# A nanobody against an acidic face of a sulfurtransferase

A loop glutamate, met by two tryptophans and a serine of the starting nanobody, stands out at this binding site. The target is a sulfurtransferase from Gammaproteobacteria, possibly one domain of it. All structures and binding effects here are computed from a model's assessment of the interface, not measured.

Target sequence: MTADIAFDAYGFLTDPEAWNEEVAQAIAEKLGLGRLTEDHWNIIGYVREHYLKTGAIHPPEEICHRFHLDKRCIWQLFKGPLELWKVAGLPYPGAEAYTYMADMEPPA

Starting nanobody: QVQLVESGGALVQPGGSLRLSCAASGFTDILLWVRWYRQAPGKEREWVAGMFADVKSGSYEDSVKGRFTISRDDARNTVYLQMNSLKPEDTAVYYCNVFQGENYWGQGTQVTVSS

Folding the sequences together gives this model.
Amino acid sequence: MTADIAFDAYGFLTDPEAWNEEVAQAIAEKLGLGRLTEDHWNIIGYVREHYLKTGAIHPPEEICHRFHLDKRCIWQLFKGPLELWKVAGLPYPGAEAYTYMADMEPPA
Amino acid sequence: QVQLVESGGALVQPGGSLRLSCAASGFTDILLWVRWYRQAPGKEREWVAGMFADVKSGSYEDSVKGRFTISRDDARNTVYLQMNSLKPEDTAVYYCNVFQGENYWGQGTQVTVSS
């Protein structure tokens, strides 16, 4: 792990190409998530795939349904969409998207 | 139809080297997330190495770090695992995995490290 990993003031990686699975696990530990499970990794992979293709924030319930998980899976596994975005190593999304993710409440 | 075929597994002496290959076919884009796993007899399958398309360096399980290198040739949709300084505890069936919408698995290739 490495002197090359830098985060901005909001806790996002400044160099997305420095991300890998080891960095993701280190971010997860910093956020209090513990060891990432296969469910975590599937969701991380899916979110990164969609970002590379569209640049859009994917709705949490669609992700959870895709992997046959509870509709609250993003909060259960990552504590929320913002934490998922950070663990997935995606760049700072801008103030509007940041606030949207930070304020999103889990489905009832 | 998507298919992953591993090759290159062999019997090798401790300290030796092997290069595993995983030929991927049926994917319409470059491989997004490529990984190697291994499973020794009587043990659970364990992650060995991984690499996403959008990053330049792979990641590795601690026991293989510095000895194994994952790489990819996107033009040929092929993934490699260079294994150096092999040890008896590296003996396992090695599996290629690709995540692209879902997980795809190969059939495995046997690596045996024995004197």
């Amino acid at each position: 792990m490495t002197a090359d990993i830098a985060f901005d003031a909001y806790g996002f990686l400044t160099d997305p190409e420095a991300w890998n699975e080891e960095v993701a696990q280190a971010i997860a530990e910093k956020l209090g998530l513990g060891r990432l499970t296969e469910d975590h990794w599937n969701i991380i992979g899916y979110v990164r795939e969609h970002y590379l293709k569209t640049g859009a924030i994917h709705p949490p319930e669609e992700i959870c349904h895709r992997f046959h998980l509870d509709k609250r899976c993003i909060w259960q596994l990552f504590k929320g969409p913002l934490e998922l975005w950070k663990v997935a190593g995606l760049p700072y999304p801008g103030a509007e998207a940041y606030t949207y993710m930070a304020d999103m409440e889990p489905p009832a | 139809q998507v298919q992953l075929v591993e090759s290159g597994g062999a019997l090798v002496q401790p300290g030796g080297s092997l290069r595993l290959s995983c030929a991927a076919s049926g994917f319409t884009d470059i491989l997004l997330w490529v990984r190697w796993y291994r499973q020794a007899p009587g043990k659970e399958r364990e992650w060995v190495a991984g690499m996403f398309a959008d990053v330049k360096s792979g990641s590795y399980e601690d026991s293989v770090k510095g000895r194994f290198t994952i790489s990819r040739d996107d033009a040929r949709n092929t993934v490699y695992l260079q294994m150096n300084s092999l040890k008896p505890e590296d003996t396992a069936v090695y599996y290629c995995n690709v995540f692209q919408g879902e997980n795809y698995w190969g059939q495995g290739t046997q690596v045996t490290v024995s004197s």

Numbering runs sequentially along each chain, without an antibody scheme. The glutamate is target Glu21, touched by binder Trp33, Trp47 and Ser59. The binder's CDR2 lies along target Trp19 to Glu22, while CDR3 meets the helical surface bearing target Asn42, Gly45, Tyr46 and Glu49. Each step mutates the template, meaning the best binder so far.

## CDR2 and CDR3 across the site

Q: Does Lys56Gly with Asn103Trp reduce how well the binder holds the target?

A: Yes, the predicted hold is greatly reduced. In the template, Asn103 hydrogen-bonds to target Asn42 and Lys56 grazes target Glu17. The variant cannot be placed reliably. A bulky indole may not suit a small polar partner, though either mutation could be responsible.

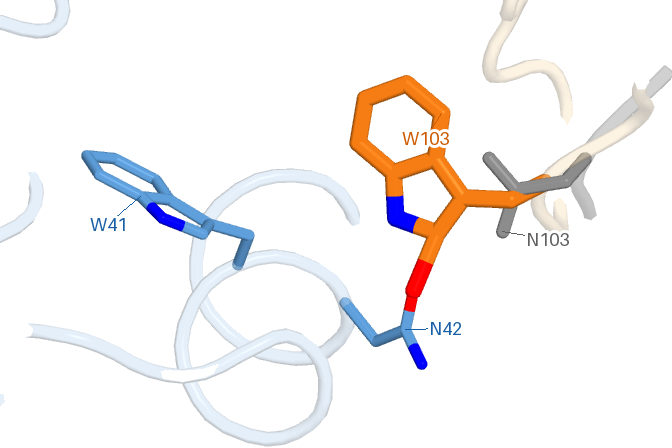
Asn103Trp beside target Trp41 and Asn42, with the old side chain gray, the new one orange and target residues blue. Throughout, dashed lines are the polar contacts of just the one model drawn; the description keeps to bonds found in a majority of the models.

Q: Is the variant with Gly50Asp and Phe99Leu worth pursuing for binding?

A: No, it is predicted to bind far worse, with no dependable arrangement on the target. Binder Phe99 rests against target Gly45, Tyr46 and Phe67, which leucine may cover less well. Binder Gly50 skims target Glu21, so aspartate could also bring two negative charges together.

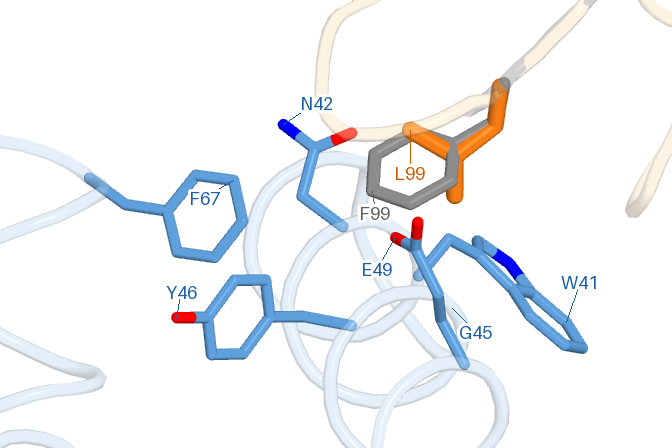
Phe99Leu, overlaid on the template's pose, near target Gly45, Tyr46 and Phe67.

Q: Does Val55Glu with Ser59Arg impair binding?

A: Yes, modelled binding is severely impaired. Template Val55 touches target Trp19, while Ser59 lies against target Asn20 to Glu22 and hydrogen-bonds to Glu21. The new contacts are uncertain. Arginine may be too long despite its complementary charge, or glutamate may spoil a nonpolar contact.

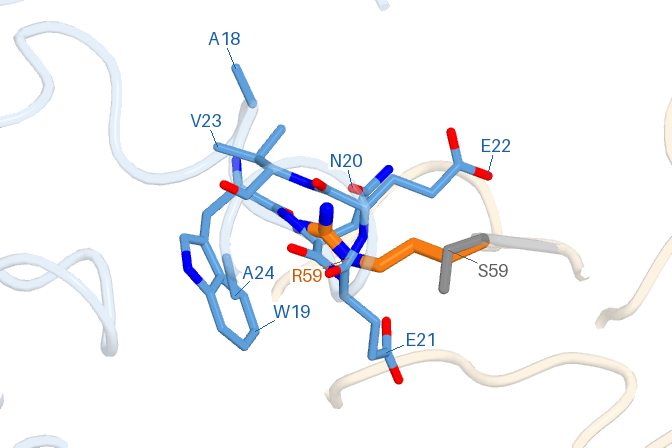
Ser59Arg, overlaid on the template's pose, near target Asn20, Glu21 and Glu22.

Q: Does Gly101Pro with Asn103Gly leave binding intact?

A: No, predicted binding falls sharply, and the variant's position is unresolved. The backbone of binder Gly101 hydrogen-bonds to target Glu49 and Arg66. Proline restricts that backbone and lacks an amide hydrogen, while Asn103Gly removes the side chain bonded to target Asn42. Either could unseat CDR3.

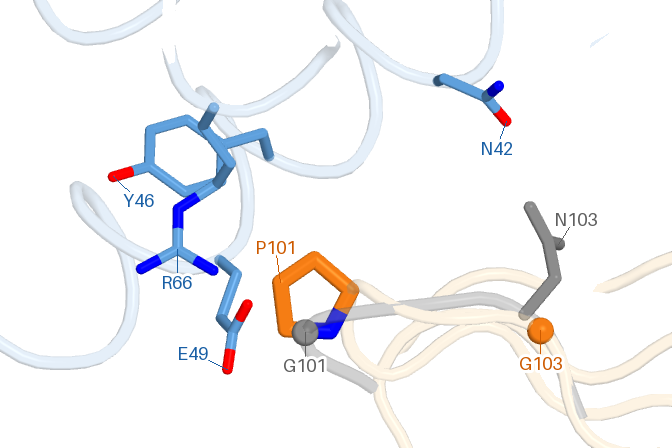
Gly101Pro and Asn103Gly with target Asn42, Tyr46, Glu49 and Arg66.

Q: Does Gly50Lys with Ser59Gly loosen the binder's hold?

A: Yes, the computed hold is much weaker, and no trustworthy complex emerges. Both positions adjoin target Glu21. Lysine may lack room there, and glycine gives up the serine hydroxyl, but this step cannot separate the two effects.

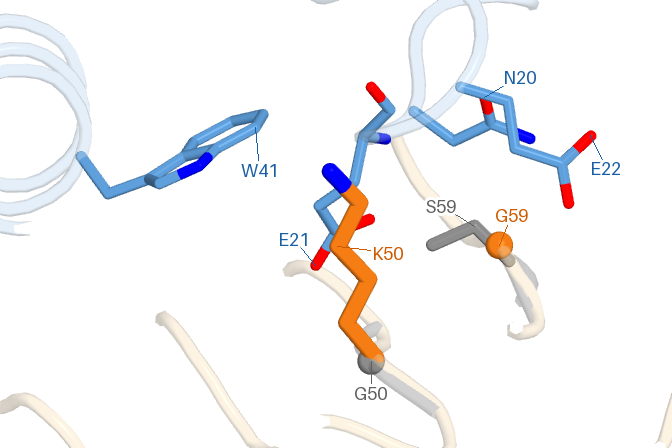
Ser59Gly and Gly50Lys, overlaid on the template's pose, with target Asn20, Glu21, Glu22 and Trp41.

## Beside target Arg48 and Glu49

Q: Is the Leu32Ser variant worth pursuing?

A: Yes, it is predicted to bind better and becomes the template. Serine keeps leucine's contact with target Glu49 and plausibly suits that charged neighbour better. Elsewhere, binder Asp29 gains a salt bridge to target Lys53, and the backbone of binder Met51 hydrogen-bonds to target Glu21. Binder Trp33 loses its packing against Glu21, and binder Asp54 its salt bridge to target Arg48, suggesting that the interface resettles.

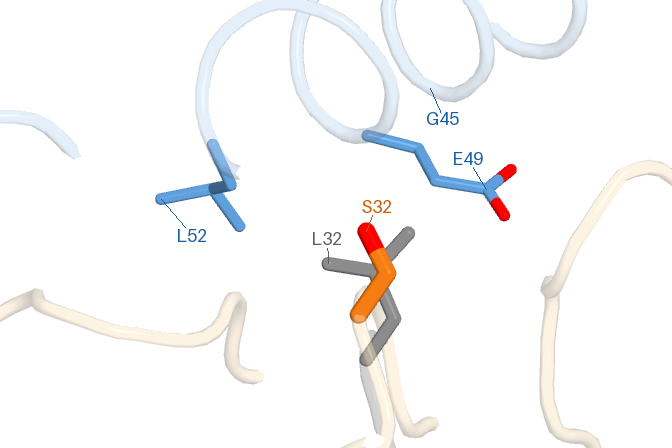
Leu32Ser with target Gly45, Glu49 and Leu52.

Q: Does Phe52Tyr with Ala53Leu impair binding?

A: Yes, predicted binding suffers badly. Template Phe52 fits against target Trp19, Glu21, Gly45 and Arg48, and Ala53 just reaches target Arg48 and Leu52. Both mutations add bulk, so crowding is plausible, although the variant's placement is too uncertain to show it.

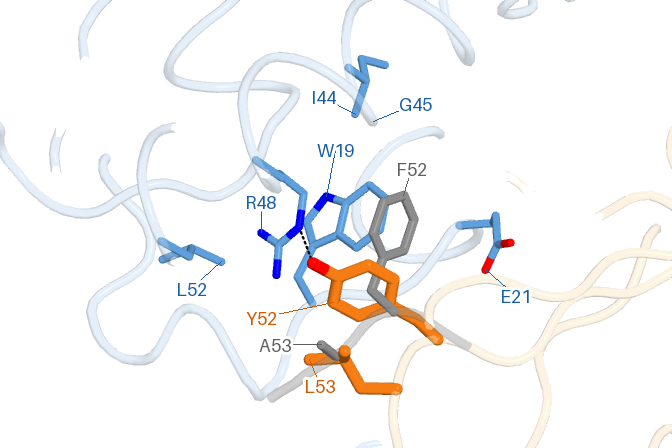
Phe52Tyr and Ala53Leu near target Trp19, Glu21, Arg48 and Leu52.

## Around target Glu21

Q: Does Asp54Glu with Ser59Gly leave binding intact?

A: Yes, and predicted binding improves greatly, so both enter the template. Binder Gly59 replaces serine's contacts with a backbone hydrogen bond to target Glu21, and binder Trp47 settles against that glutamate. Binder Glu54 still touches target Leu52 but comes near the like charge of target Glu17.

Removing the serine side chain may allow a closer fit, though neither mutation is tested alone. Since Ser59Gly is tolerated here, Gly50Lys becomes the likelier cause of the earlier setback.

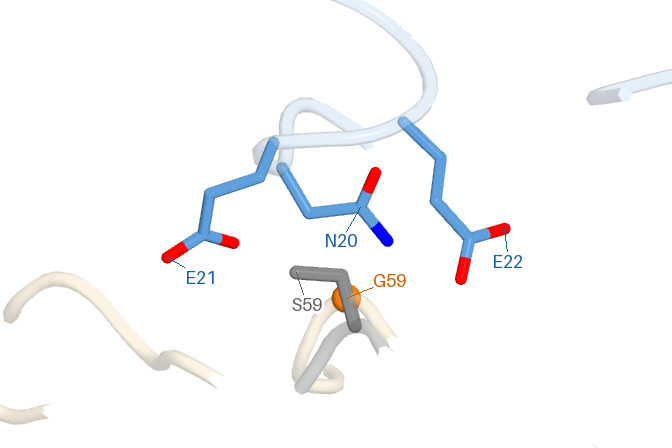
Ser59Gly with target Asn20, Glu21 and Glu22.

Q: Does Gly50Leu weaken the hold on the target?

A: Yes, the modelled hold is far weaker. Binder Gly50 only brushes target Glu21, yet with leucine the binder finds no reliable position. Acidic, basic and now nonpolar replacements all appear in poorer variants, which suggests a need for space or for glycine's backbone freedom.

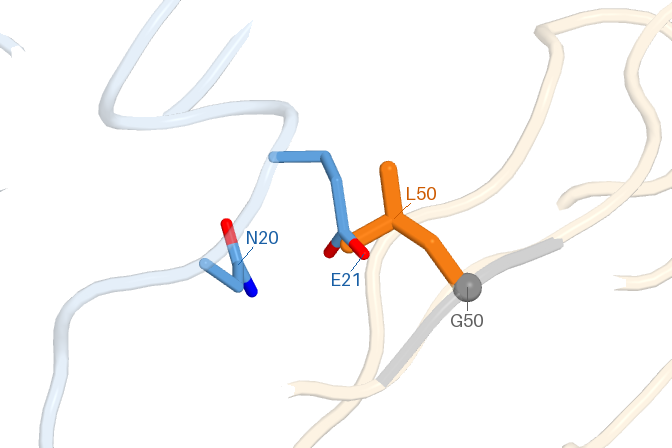
Gly50Leu, overlaid on the template's pose, with target Asn20 and Glu21.

Q: Is Trp33Phe worth pursuing for binding?

A: No, it is expected to bind far worse, and its contacts cannot be assigned. Binder Trp33 hydrogen-bonds to target Glu21 while leaning on target Trp41 and Gly45. Phenylalanine is smaller and lacks the indole NH, so an aromatic ring alone seems insufficient.

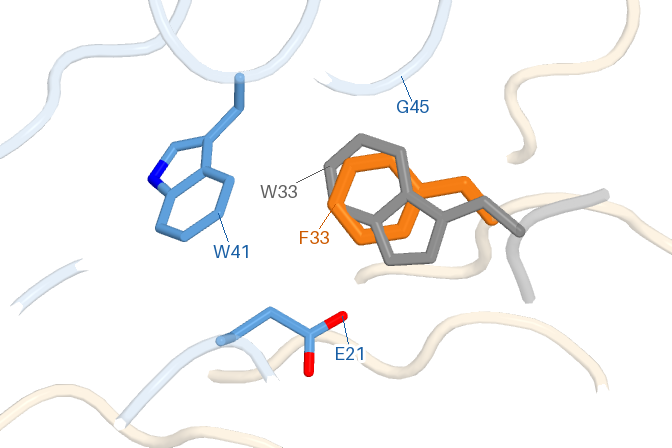
Trp33Phe with target Glu21, Trp41 and Gly45.

## From target Glu49 across to Trp19

Q: Does Ser32Lys with Ala53Val impair binding?

A: Yes, computed binding is impaired. Binder Lys32 touches target Glu49 as serine does, without forming a salt bridge, and binder Val53 loses alanine's faint contacts with target Arg48 and Leu52. Binder Val55 and Phe99 gain contacts with target Glu17 and Asn42 respectively, while binder Phe52 leaves target Gly45. As with leucine, a longer side chain may suit position 32 less well, but Ala53Val could also be responsible.

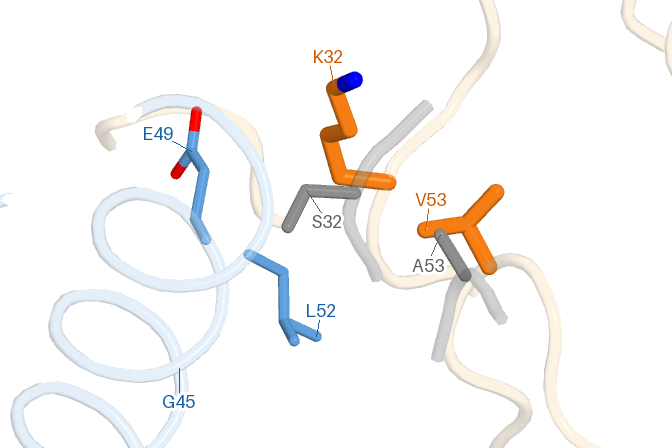
Ser32Lys and Ala53Val with target Gly45, Glu49 and Leu52.

Q: Does Phe52Val with Val55Gly leave binding intact?

A: Yes, and predicted binding improves, making this the template. Binder Val52 keeps target Trp19 and adds Glu17, giving up Glu21, Gly45 and Arg48. Binder Gly55 loses valine's contact with Trp19 and has no steady partner.

The smaller residues may let their neighbours close in: binder Trp33 now meets target Trp19, binder Arg35 meets target Glu21, and binder Trp47 hydrogen-bonds to that glutamate. In exchange, binder Ser32 leaves target Glu49, and the backbone hydrogen bonds from binder Lys56 and Gly59 to target Glu17 and Glu21, respectively, disappear.

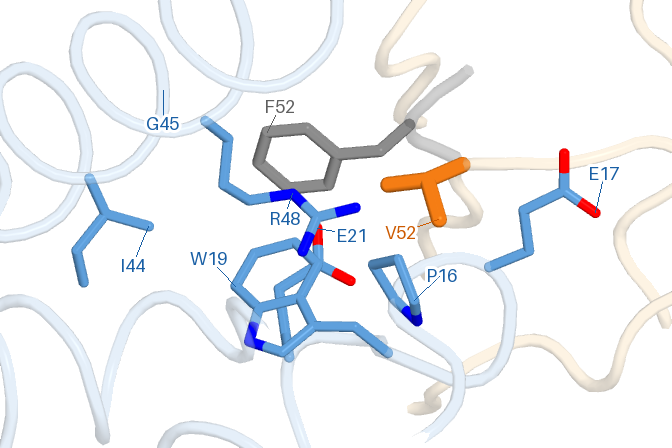
Phe52Val near target Glu17, Trp19, Glu21, Gly45 and Arg48.

## CDR3 and the residues facing the target loop

Q: Does Arg35Leu with Glu102Ala reduce the binder's hold?

A: Yes, the predicted hold drops steeply, leaving no convincing complex. Binder Arg35 lies against target Glu21, whereas binder Glu102 hardly reaches target Arg66. Losing a positive charge beside Glu21 is a reasonable explanation, though Arg35Leu is not tested alone.

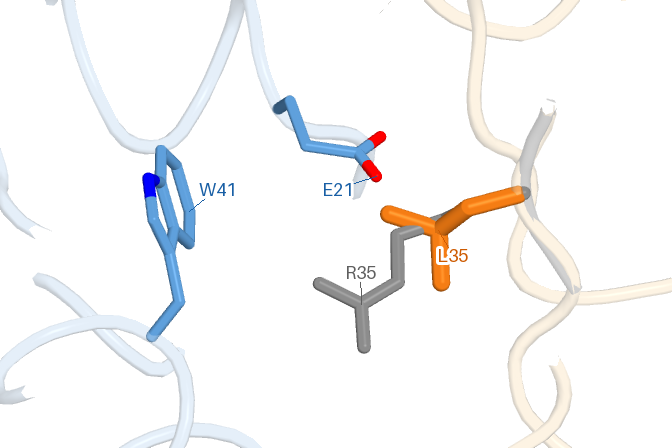
Arg35Leu, overlaid on the template's pose, with target Glu21 and Trp41.

Q: Is the Gly101Glu variant worth pursuing?

A: No, it is predicted to bind worse. Binder Glu101 keeps the backbone hydrogen bonds to target Glu49 and Arg66, adding a hydrogen bond to target His50 and a salt bridge to Arg66. However, its charge sits close to that of Glu49. Repulsion and the cost of shedding water may outweigh the added bonds.

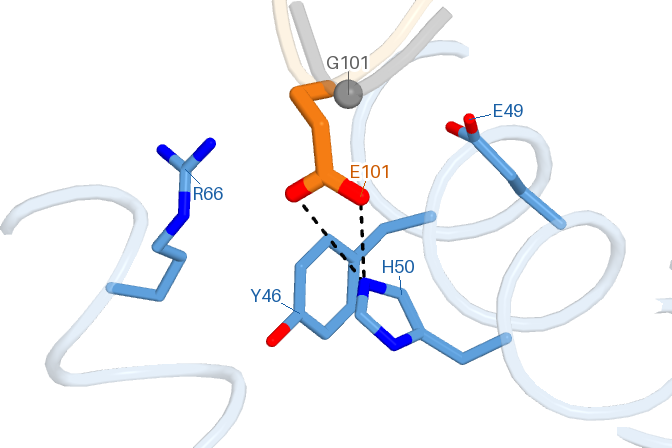
Gly101Glu with target Tyr46, Glu49, His50 and Arg66.

Q: Does Val52Leu with Phe99Val impair binding?

A: Yes, modelled binding is heavily impaired, and the new contacts are uncertain. Template Val52 touches target Glu17 and Trp19, and Phe99 covers target Gly45 and Tyr46. Position 52 has already accommodated both phenylalanine and valine, so suspicion leans toward losing the ring at 99, whose flat face suits a helix surface left open by glycine.

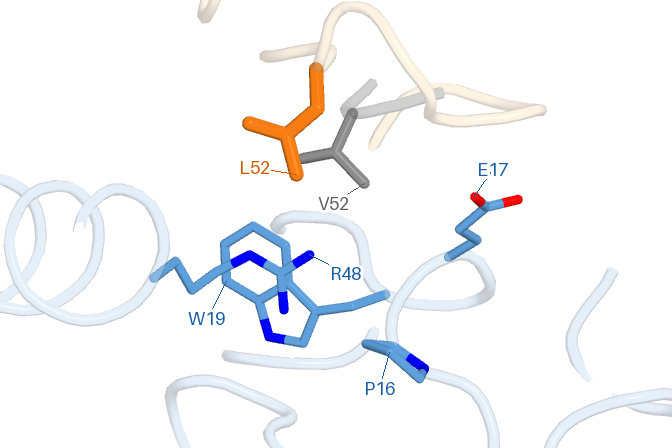
Val52Leu with target Pro16, Glu17, Trp19 and Arg48.

Q: Does Gly50Pro with Gly58Gln leave binding intact?

A: No, computed binding is far poorer, without a credible placement. Binder Gly50 lightly touches target Asn20 and Glu21, and the backbone of binder Gly58 hydrogen-bonds to Asn20. Replacing either glycine could crowd the target loop or distort CDR2.

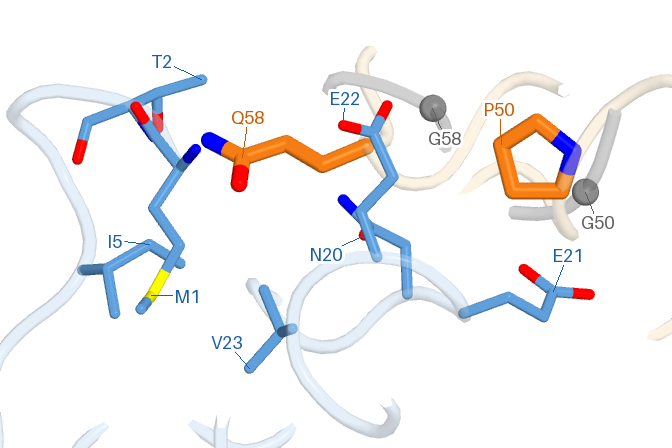
Gly58Gln and Gly50Pro, overlaid on the template's pose, near target Asn20, Glu21 and Glu22.

Q: Does Gly50Tyr with Gln100Asn lessen the hold on the target?

A: Yes, the expected hold is much weaker, and the bound arrangement is unclear. Binder Gly50 skims target Asn20 and Glu21, and binder Gln100 grazes target Glu49. Crowding by tyrosine would agree with every other replacement at position 50, though Gln100Asn may contribute.

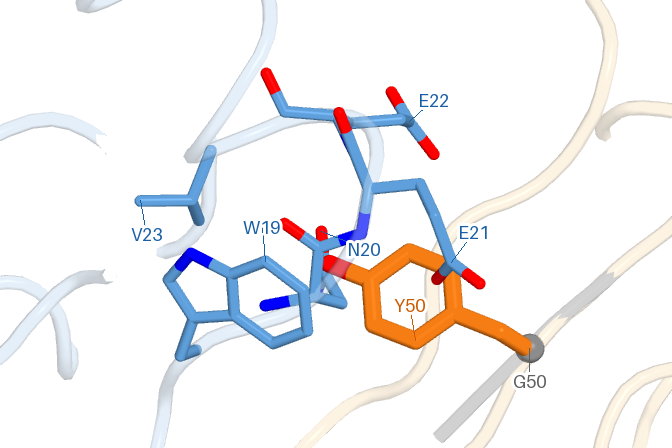
Gly50Tyr, overlaid on the template's pose, near target Trp19, Asn20 and Glu21.

## The whole interface

The best design carries Leu32Ser, Phe52Val, Asp54Glu, Val55Gly and Ser59Gly. It is predicted to bind far better than the starting nanobody, with a confidently modelled interface.

Final nanobody: QVQLVESGGALVQPGGSLRLSCAASGFTDILSWVRWYRQAPGKEREWVAGMVAEGKSGGYEDSVKGRFTISRDDARNTVYLQMNSLKPEDTAVYYCNVFQGENYWGQGTQVTVSS

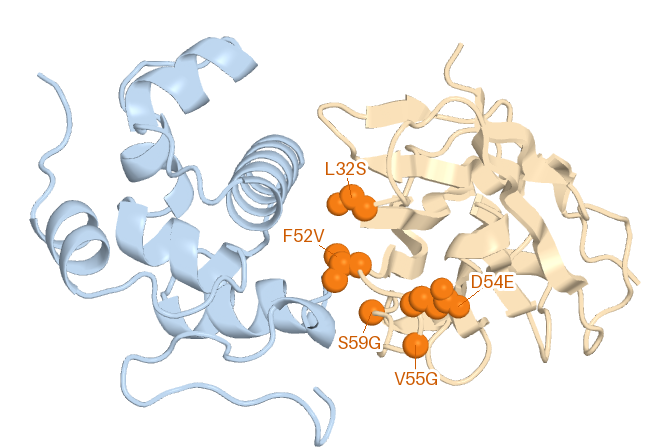
The final complex, with the target pale blue, the binder pale orange and side chains that differ from the start as orange spheres.

The predictions favor a binder that surrounds target Glu21 with hydrogen-bond donors and a positive charge, here Trp33, Trp47 and Arg35. On the target's helical surface, they favor an aromatic binder Phe99 over Gly45 and Tyr46, a small polar binder Asn103 at Asn42, and binder Gly101 offering its backbone to Glu49 and Arg66.

Around this core, binder Asp29, Lys56 and Lys65 form salt bridges with target Lys53, Asp15 and Glu22, respectively. Binder Tyr37 hydrogen-bonds to target Glu38, while the backbones of binder Ser57 and Gly58 engage target Asn20, and that of binder Tyr60 engages target Glu22.

Elsewhere the predictions favor small binder residues: serine at 32 and glycine at 50, and, on the evidence of paired mutations, valine at 52 and glycine at 55 and 59. They argue against adding a side chain at 50, shrinking the aromatics at 33 or probably 99, and placing a negative charge at 101 beside target Glu49.